Engineer: What surface does this minibinder cover on SecB, the protein-export chaperone from Apilactobacillus?

The target sequence is MTNNSPIDYIDFINYNVNSFEYRRNNKLKKSIANNLRVENKFQANIYFSIKKSNEALINIKAEIGGLERQDSPFILSVDLSGAFKFSFNKGDFSDEQKYNALKEKLSTDGNNLMFPYVRTLISELTLKSNMFPSCVLPIVDFAKLLKDKGKIEYFNLDNKD

The starting binder is SERRRQIEAWAQQLLAQVPPGLNYEIPFGDLSVHVENDARGRRVARIVYEEDGERYELEVPKQ

Predicted structure:
């Protein structure tokens, strides 16, 4: 069996919360306030460098609920970033297959490593509202969810102007 | 499966948090949960999800 993976590891370093905002939906109609719906939207932005550092930053933006629907109780917006180190032989950056394998591993392993922190933050912030049930997201394959929705973007920081 | 057990545990937690009289729907990717009353007025969480291209339904508490 040949090992075609260009990287031996992805190592999670830390994360930071960049911002969050909670707002109750003042469009919530009393006649339907006992039938609530909480939709969820996510975007992942993956910034990485091969030539300079073998580092990545994965930014997750989440929007929980919303202000557009009359049956939405609130909107919660959160923005957090995780820092990662990875192995990749920079001599391989021109090998399209190995380059794409790196991006795939960052998005799969990186986003799935981020999800517990996203999930916990959402749960804690919605709990603090003390008006509606805490939004505890289910355990899912988060990277797959992002890929299926086309919500992963990549930014290679090695490009010099 | 382990995913099924995790979904059931999550649904039980959600069901315990949602007050009586409130129906609550959370769509999340290929998974959706509805907390509601069944035909006899009992509080239930109904879940639909996909695994390996197959659609599954479950209800908590189990019947």
């Amino acid at each position: 069996m040949t090992n075609n993976s260009p990287i031996d590891y992805i190592d999670f370093i830390n994360y930071n919360v960049n911002s969050f905002e909670y707002r109750r939906n003042n469009k919530l109609k009393k006649s339907i306030a006992n039938n609530l719906r909480v939709e969820n939207k996510f975007q992942a932005n993956i910034y990485f460098s091969i030539k300079k550092s073998n580092e990545a930053l994965i930014n997750i933006k989440a929007e929980i609920g919303g202000l557009e629907r009359q049956d939405s109780p609130f909107i919660l917006s959160v923005d957090l970033s995780g820092a990662f180190k990875f192995s990749f032989n920079k001599g391989d950056f021109s090998d399209e297959q190995k380059y794409n394998a790196l991006k795939e591993k960052l998005s799969t392993d990186g986003n799935n490593l981020m999800f517990p922190y996203v999930r916990t933050l959402i749960s804690e912030l919605t709990l603090k509202s003390n008006m509606f049930p805490s939004c505890v997201l289910p355990i899912v394959d988060f990277a797959k969810l992002l890929k299926d929705k086309g919500k992963i973007e990549y930014f290679n920081l090695d490009n010099k102007d | 499966s382990e995913r099924r057990r995790q979904i059931e545990a999550w649904a039980q937690q959600l069901l315990a948090q949602v007050p009586p009289g409130l129906n609550y729907e959370i769509p999340f990717g290929d998974l959706s949960v509805h907390v509601e009353n069944d035909a006899r007025g009992r509080r239930v969480a109904r879940i639909v999800y996909e695994e390996d291209g197959e659609r599954y339904e479950l209800e908590v508490p189990k019947q």

Analyst: It covers an exposed strand, the neighboring loops and parts of nearby helices. The binder's first strand pairs with the target strand around L36 and V38, while its helix lies against the target loop running from P133 to V140. All structures and outcomes here come from computation, with nothing measured experimentally. Each variant is compared with the parent, meaning the best design so far.

Engineer: What about P to V at position 27 of the binder?

Analyst: P27, in the first strand, rests against target R37 and E39 and makes a backbone hydrogen bond to N40. The mutation is predicted to be beneficial, and this variant becomes the parent. V27 keeps the E39 and N40 contacts and adds backbone-to-backbone hydrogen bonds with V38 and N40. Valine has the amide hydrogen that proline lacks, which probably lets the strands pair further.

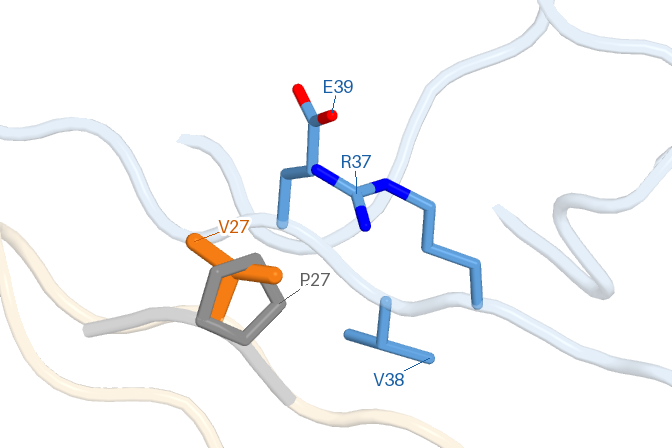
P to V at position 27 beside target R37, V38 and E39, with the old side chain gray, the new one orange and target residues blue. Here and below, any dashes link polar atoms that lie close in one sampled model; the text goes by what most predictions agree on, which may be fewer bonds.

Engineer: And S to N at position 1?

Analyst: S1, at the binder's tip, has no steady contact with the target. The prediction is neutral, so serine stays. Asparagine finds no partner either.

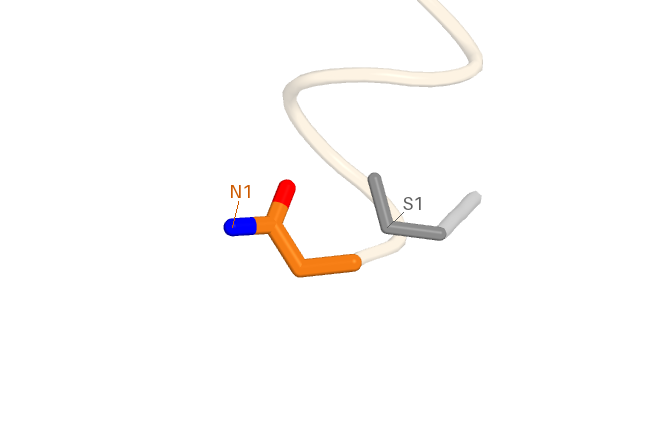
S to N at position 1, with no target residue close enough to draw.

Engineer: How does E to D at position 25 fare?

Analyst: E25 pairs its backbone with target L36 and V38, and its side chain packs against R37 in a salt bridge. Aspartate is a predicted loss. It keeps all these interactions, so the contacts don't explain the result, though a shorter side chain may fit less comfortably, and aspartate generally suits strands poorly.

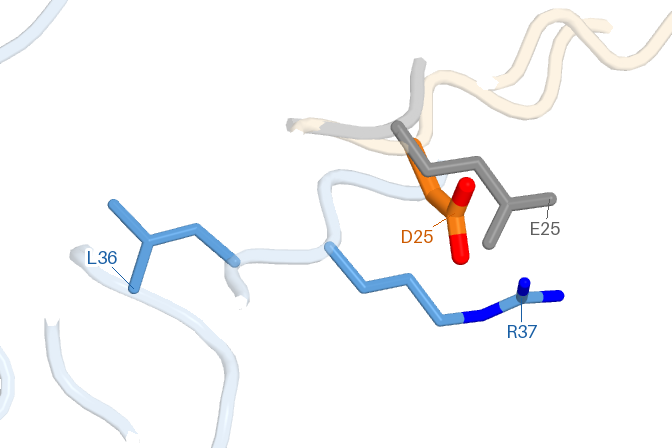
E to D at position 25, with target L36 and R37.

Engineer: What happens with F to P at position 28?

Analyst: F28, also in the first strand, sits among target N40, F42, F115, L137, P138, V140 and L145. The mutation is predicted to be strongly deleterious. Proline reaches only P138, and binder V27 loses both its E39 contact and its backbone pairing with N40. It likely empties a largely hydrophobic pocket and distorts the strand at once.

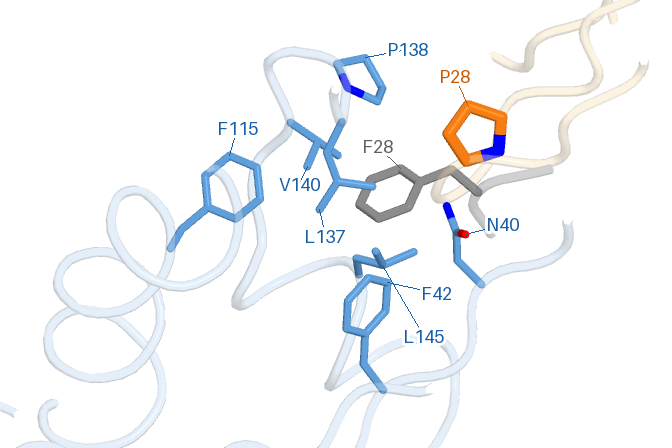
F to P at position 28, with target residues including F42, F115, P138 and L145.

Engineer: And P to I at position 19?

Analyst: P19 lies in the loop after the binder's helix, without a steady target contact. Here the result is a predicted loss. Isoleucine reaches target F132 and P133, and binder Q17 gains contacts with P133 and S134, but binder V18 comes off P133 and Y24 off V38. Proline may hold the loop in a shape that serves its neighbors.

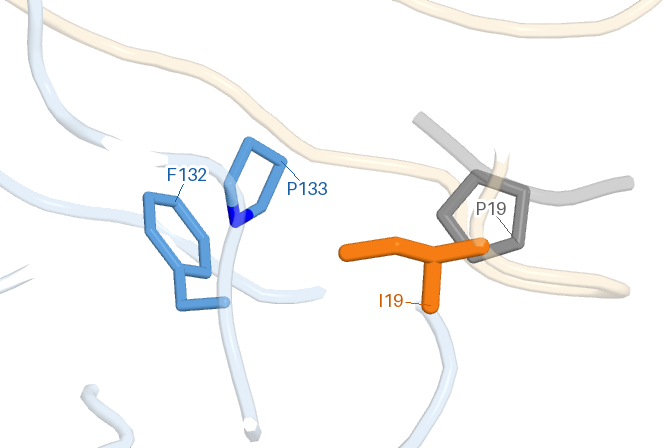
P to I at position 19, with target F132 and P133.

Engineer: What about F to H at position 28?

Analyst: The parent still has phenylalanine in the pocket around target F42, P138 and L145. Histidine is a predicted gain and is carried forward. It touches fewer residues, but stays against those three and hydrogen-bonds to target N40, although binder V27 gives up one bond to that residue. A flat ring with polar atoms plausibly suits a pocket with a polar rim.

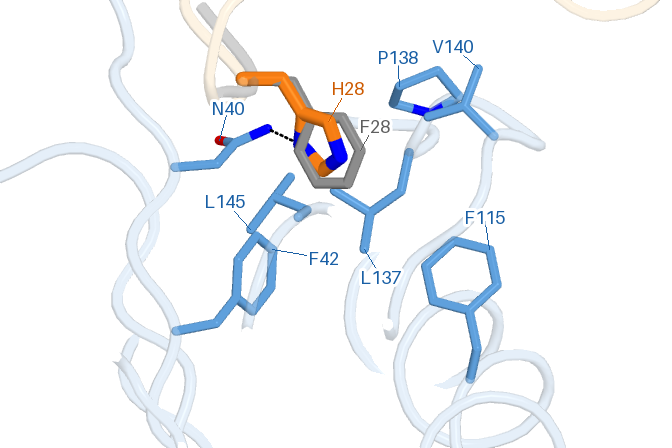
F to H at position 28, with target residues including N40, F42, P138 and L145.

Engineer: How about W to Q at position 10?

Analyst: W10, on the binder's helix, lies against target P138 and hydrogen-bonds to the backbone of V136. This mutation is predicted to be deleterious. Glutamine touches P138 and I139 and bonds to the I139 backbone instead. A slim polar chain probably covers this nonpolar loop less well than an aromatic ring.

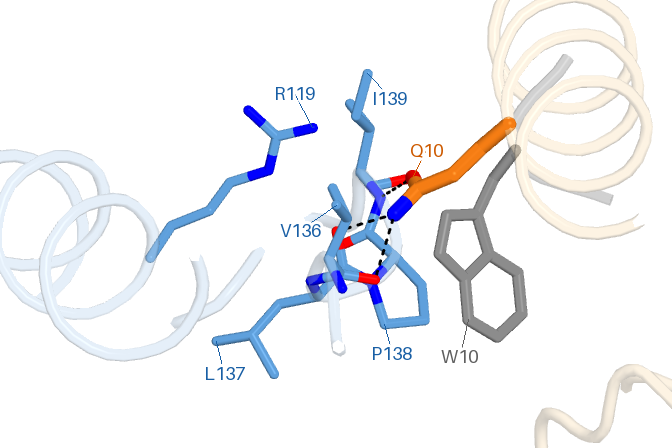
W to Q at position 10, with target residues including V136, P138 and I139.

Engineer: And Q to I at position 17?

Analyst: Q17, late in the helix, only grazes target P133, S134 and V136. The mutation is predicted to be beneficial, so I17 joins V27 and H28 in the parent. Isoleucine grazes the same residues, while binder Q6 now meets target V140. The helix may settle a little differently, but the contacts offer no firm explanation.

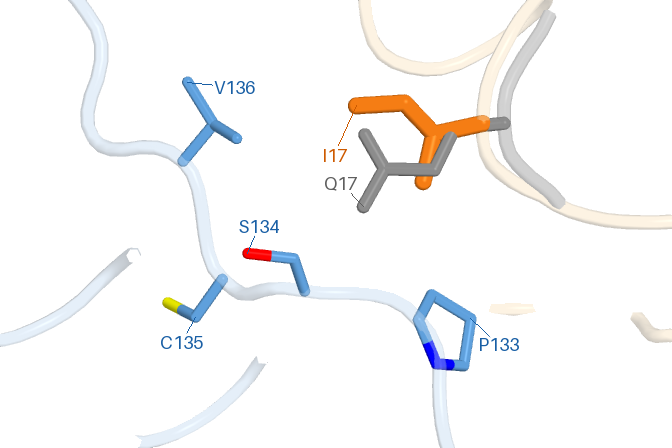
Q to I at position 17, with target P133, S134, C135 and V136.

Engineer: What does H to F at position 28 do in this parent?

Analyst: H28 currently bonds to target N40 and packs against F42, L137, P138 and L145. The reversal is predicted to be neutral, and histidine stays. Phenylalanine drops that bond but adds target F115, V140 and F142, while binder Y24, I26 and V27 pick up contacts too. Wider packing may offset the lost bond. Histidine's earlier advantage doesn't recur with I17 present, so it may depend on context.

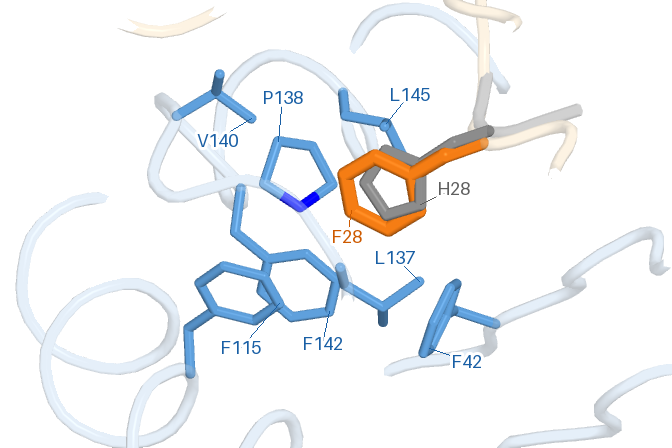
H to F at position 28, with target residues including F42, F115, V140 and F142.

Engineer: What about Q to E at position 13?

Analyst: Q13, on the helix, is in marginal contact with target R119 and V136. No real change is predicted, and the parent stands. Glutamate forms a salt bridge with R119, but the cost of stripping water from the charges may cancel its benefit.

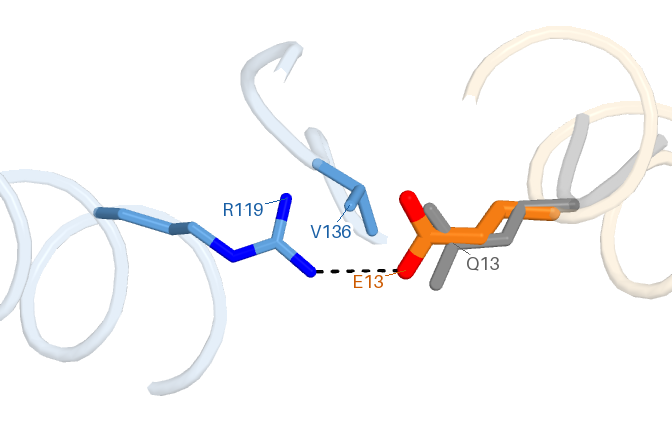
Q to E at position 13, with target R119 and V136.

Engineer: And V to T at position 27?

Analyst: V27 pairs with the backbone of target V38 and N40 and leans on E39. Threonine brings a predicted loss. Those contacts all persist, and binder I17 even gains one with target V136, so the cause is unclear. Since the two side chains have similar shapes, the position may prefer a methyl group to a hydroxyl.

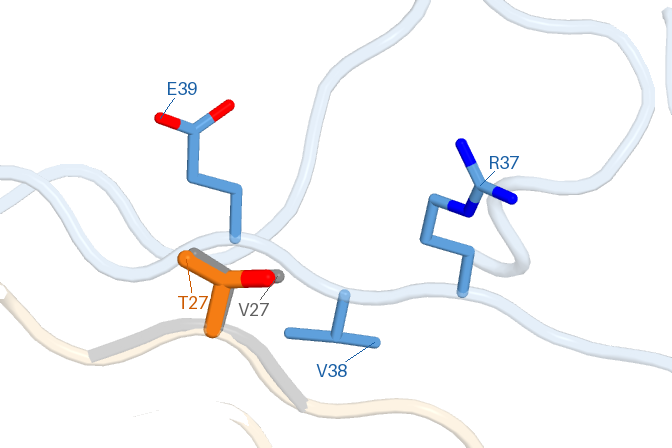
V to T at position 27, with target R37, V38 and E39.

Engineer: How does G to A at position 29 do?

Analyst: G29, in the loop after the first strand, just brushes target N40, L145 and K149. Alanine is predicted to be deleterious, although it packs against L145 and K149. The turn may need a backbone shape that glycine adopts more easily.

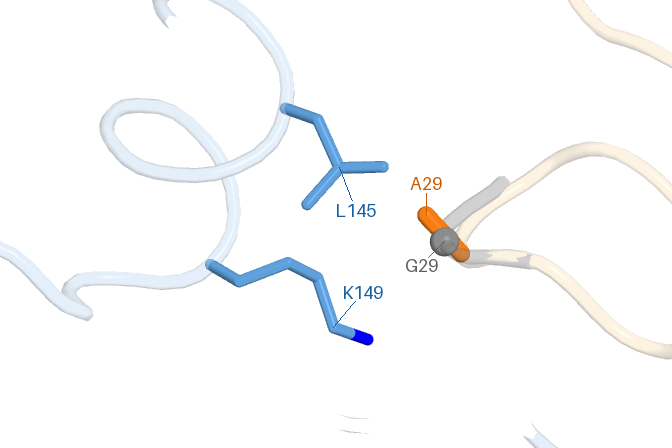
G to A at position 29, with target L145 and K149.

Engineer: What about E to Q at position 25?

Analyst: E25 has its backbone bonds to target L36 and V38 and its salt bridge with R37. This variant comes out neutral in the predictions and isn't kept. Glutamine loses the salt bridge but retains the pairing and the packing on R37. Taken with aspartate, that suggests length and strand fit matter more than charge.

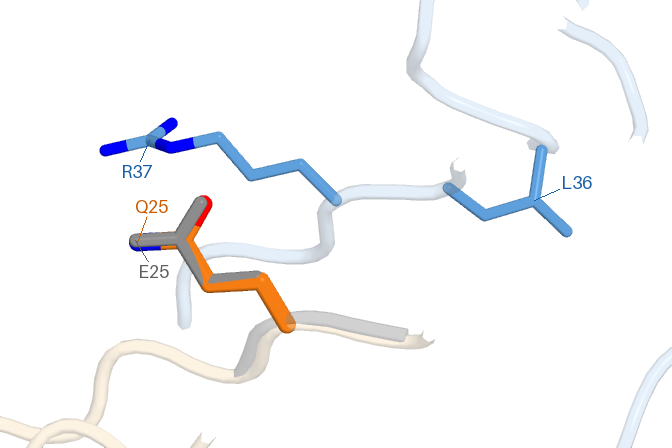
E to Q at position 25, with target L36 and R37.

Engineer: And G to W at position 29?

Analyst: The glycine again has only faint contact with target N40, L145 and K149. The outcome is a predicted loss. Tryptophan spreads over target F42, L145, L146 and K149, and the binder's strand gains contacts, but binder H28 loses L145. With both a small and a large side chain faring worse, the turn seems to need glycine itself.

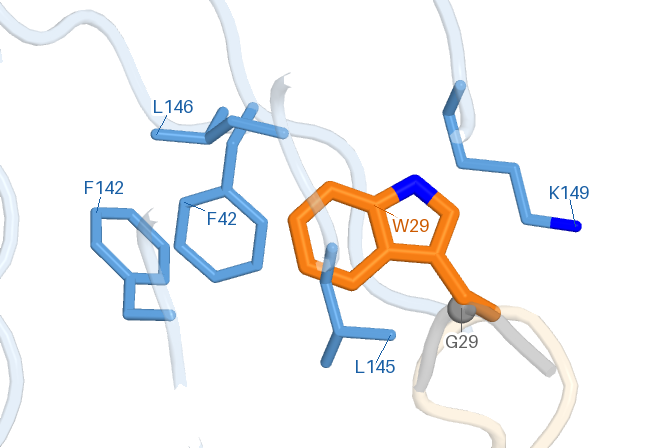
G to W at position 29, with target residues including F42, L145, L146 and K149.

Engineer: How about I to V at position 7?

Analyst: I7, on the helix, hardly reaches target V140. Valine is predicted to make no difference, so isoleucine remains. It has no steady target contact, but there was apparently little to lose.

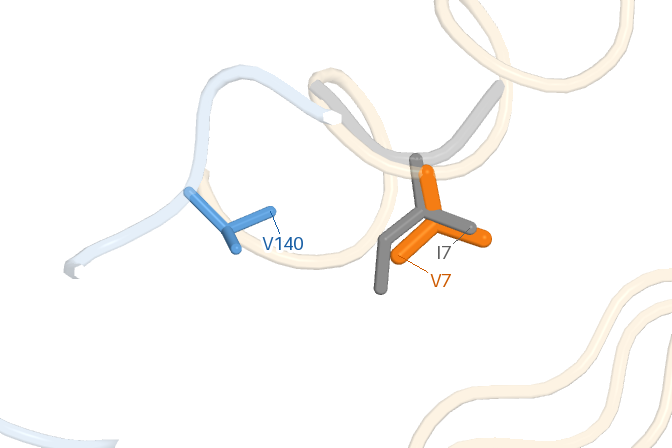
I to V at position 7, with target V140.

Engineer: What happens with G to Y at position 21?

Analyst: G21, in the loop before the first strand, skims target N34. The predicted effect is neutral, leaving the parent unchanged. Tyrosine also only skims N34, so its ring probably faces solvent.

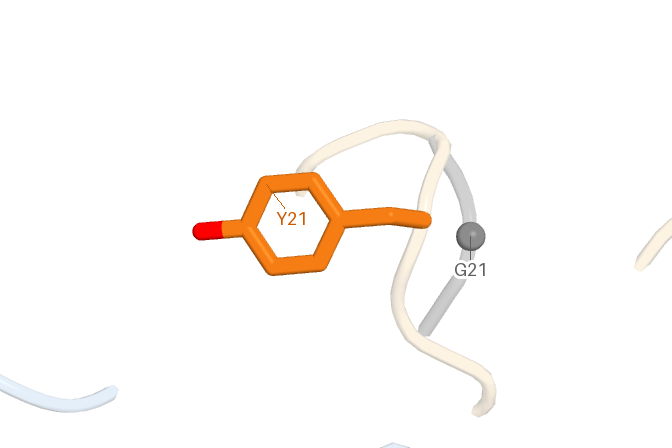
G to Y at position 21, with no target residue close enough to draw.

Engineer: And W to F at position 10?

Analyst: In this parent, W10 covers target L137 and P138 and bonds to the V136 backbone. Phenylalanine is predicted to be neutral and isn't adopted. It keeps the packing without the hydrogen bond, while binder Q6 loses target V140 and binder Y24 loses P133. Set beside glutamine, this suggests that the ring matters more than the bond.

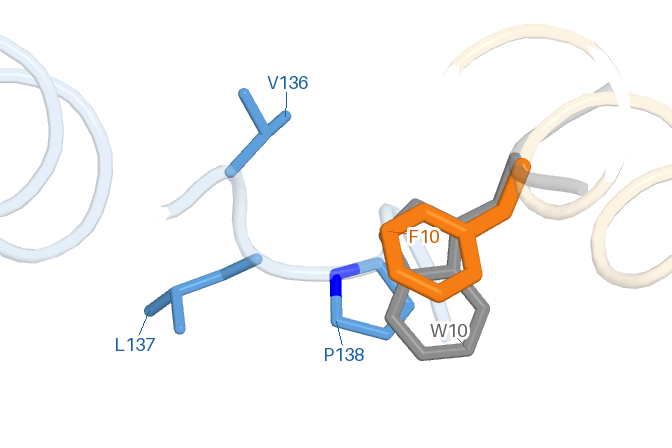
W to F at position 10, with target V136, L137 and P138.

Engineer: What about E to P at position 25?

Analyst: E25 sits in the middle of the paired strand, bonded to target L36 and V38 and lying against R37. Proline gives a large predicted loss, and no reliable bound arrangement emerges, so its contacts can't be described. Lacking an amide hydrogen, it probably breaks the pairing.

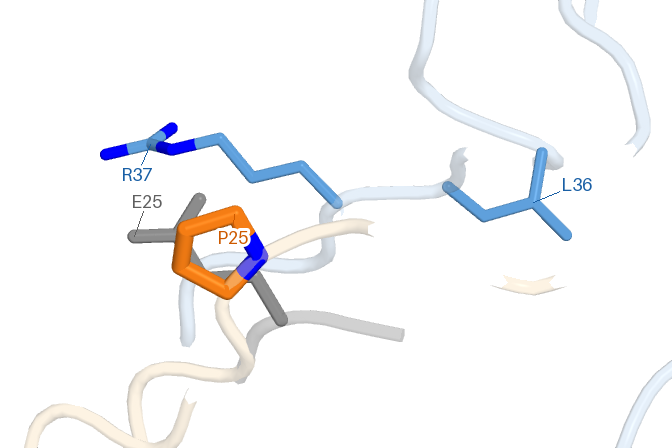
E to P at position 25, laid onto the parent's pose, with target L36 and R37.

Engineer: And G to R at position 21?

Analyst: G21 still makes only glancing contact with target N34. Arginine is neutral in the predictions, and glycine stays. Like tyrosine, it adds no firm contact, so the position appears tolerant.

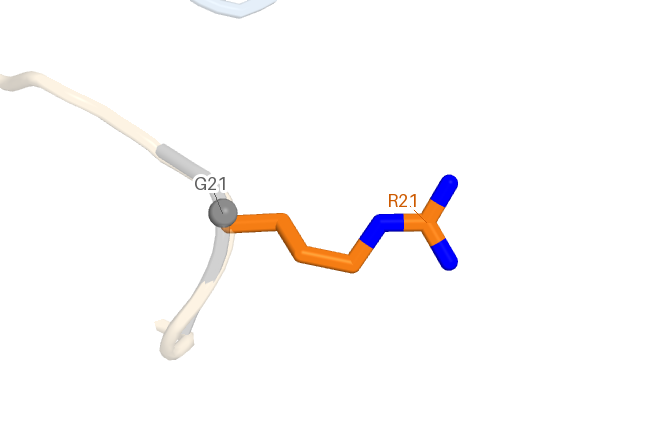
G to R at position 21, with no target residue close enough to draw.

Engineer: Which design is best overall?

Analyst: The one combining P to V at position 27, F to H at position 28 and Q to I at position 17. It is predicted to be far better than the start, with a confidently modelled interface.

Its sequence is SERRRQIEAWAQQLLAIVPPGLNYEIVHGDLSVHVENDARGRRVARIVYEEDGERYELEVPKQ

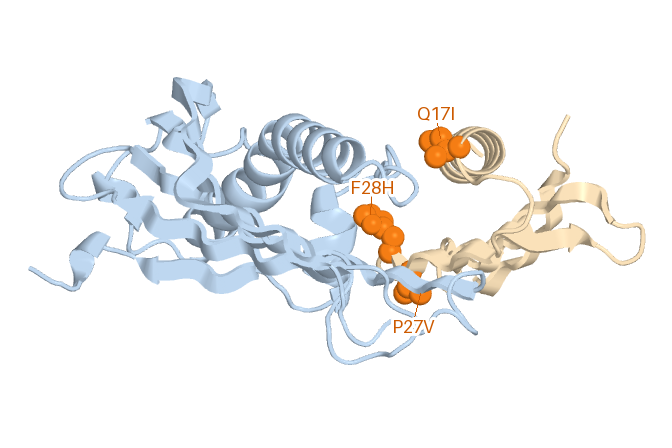
The final complex, with the target pale blue, the binder pale orange and the side chains that differ from the start as orange spheres.

Engineer: So what does this target want from a binder?

Analyst: The predictions favor an unbroken strand, with binder N23, E25 and V27 pairing along target N34 to N40. They favor a long side chain at position 25, glutamate or glutamine, and valine at 27. Position 28 suits histidine or phenylalanine in the pocket by target F42 and L145, and position 10 suits an aromatic ring over target L137 and P138. Isoleucine is favored over glutamine at 17. Binder V18, L22 and Y24 cover target P133, though their own roles are untested.

The predictions argue against proline at 25, 27 or 28, aspartate at 25, threonine at 27 and glutamine at 10, and for keeping binder P19 and G29. Positions 1, 7, 13 and 21 tolerate the mutations tried, and extra contacts alone are no assurance of a predicted gain.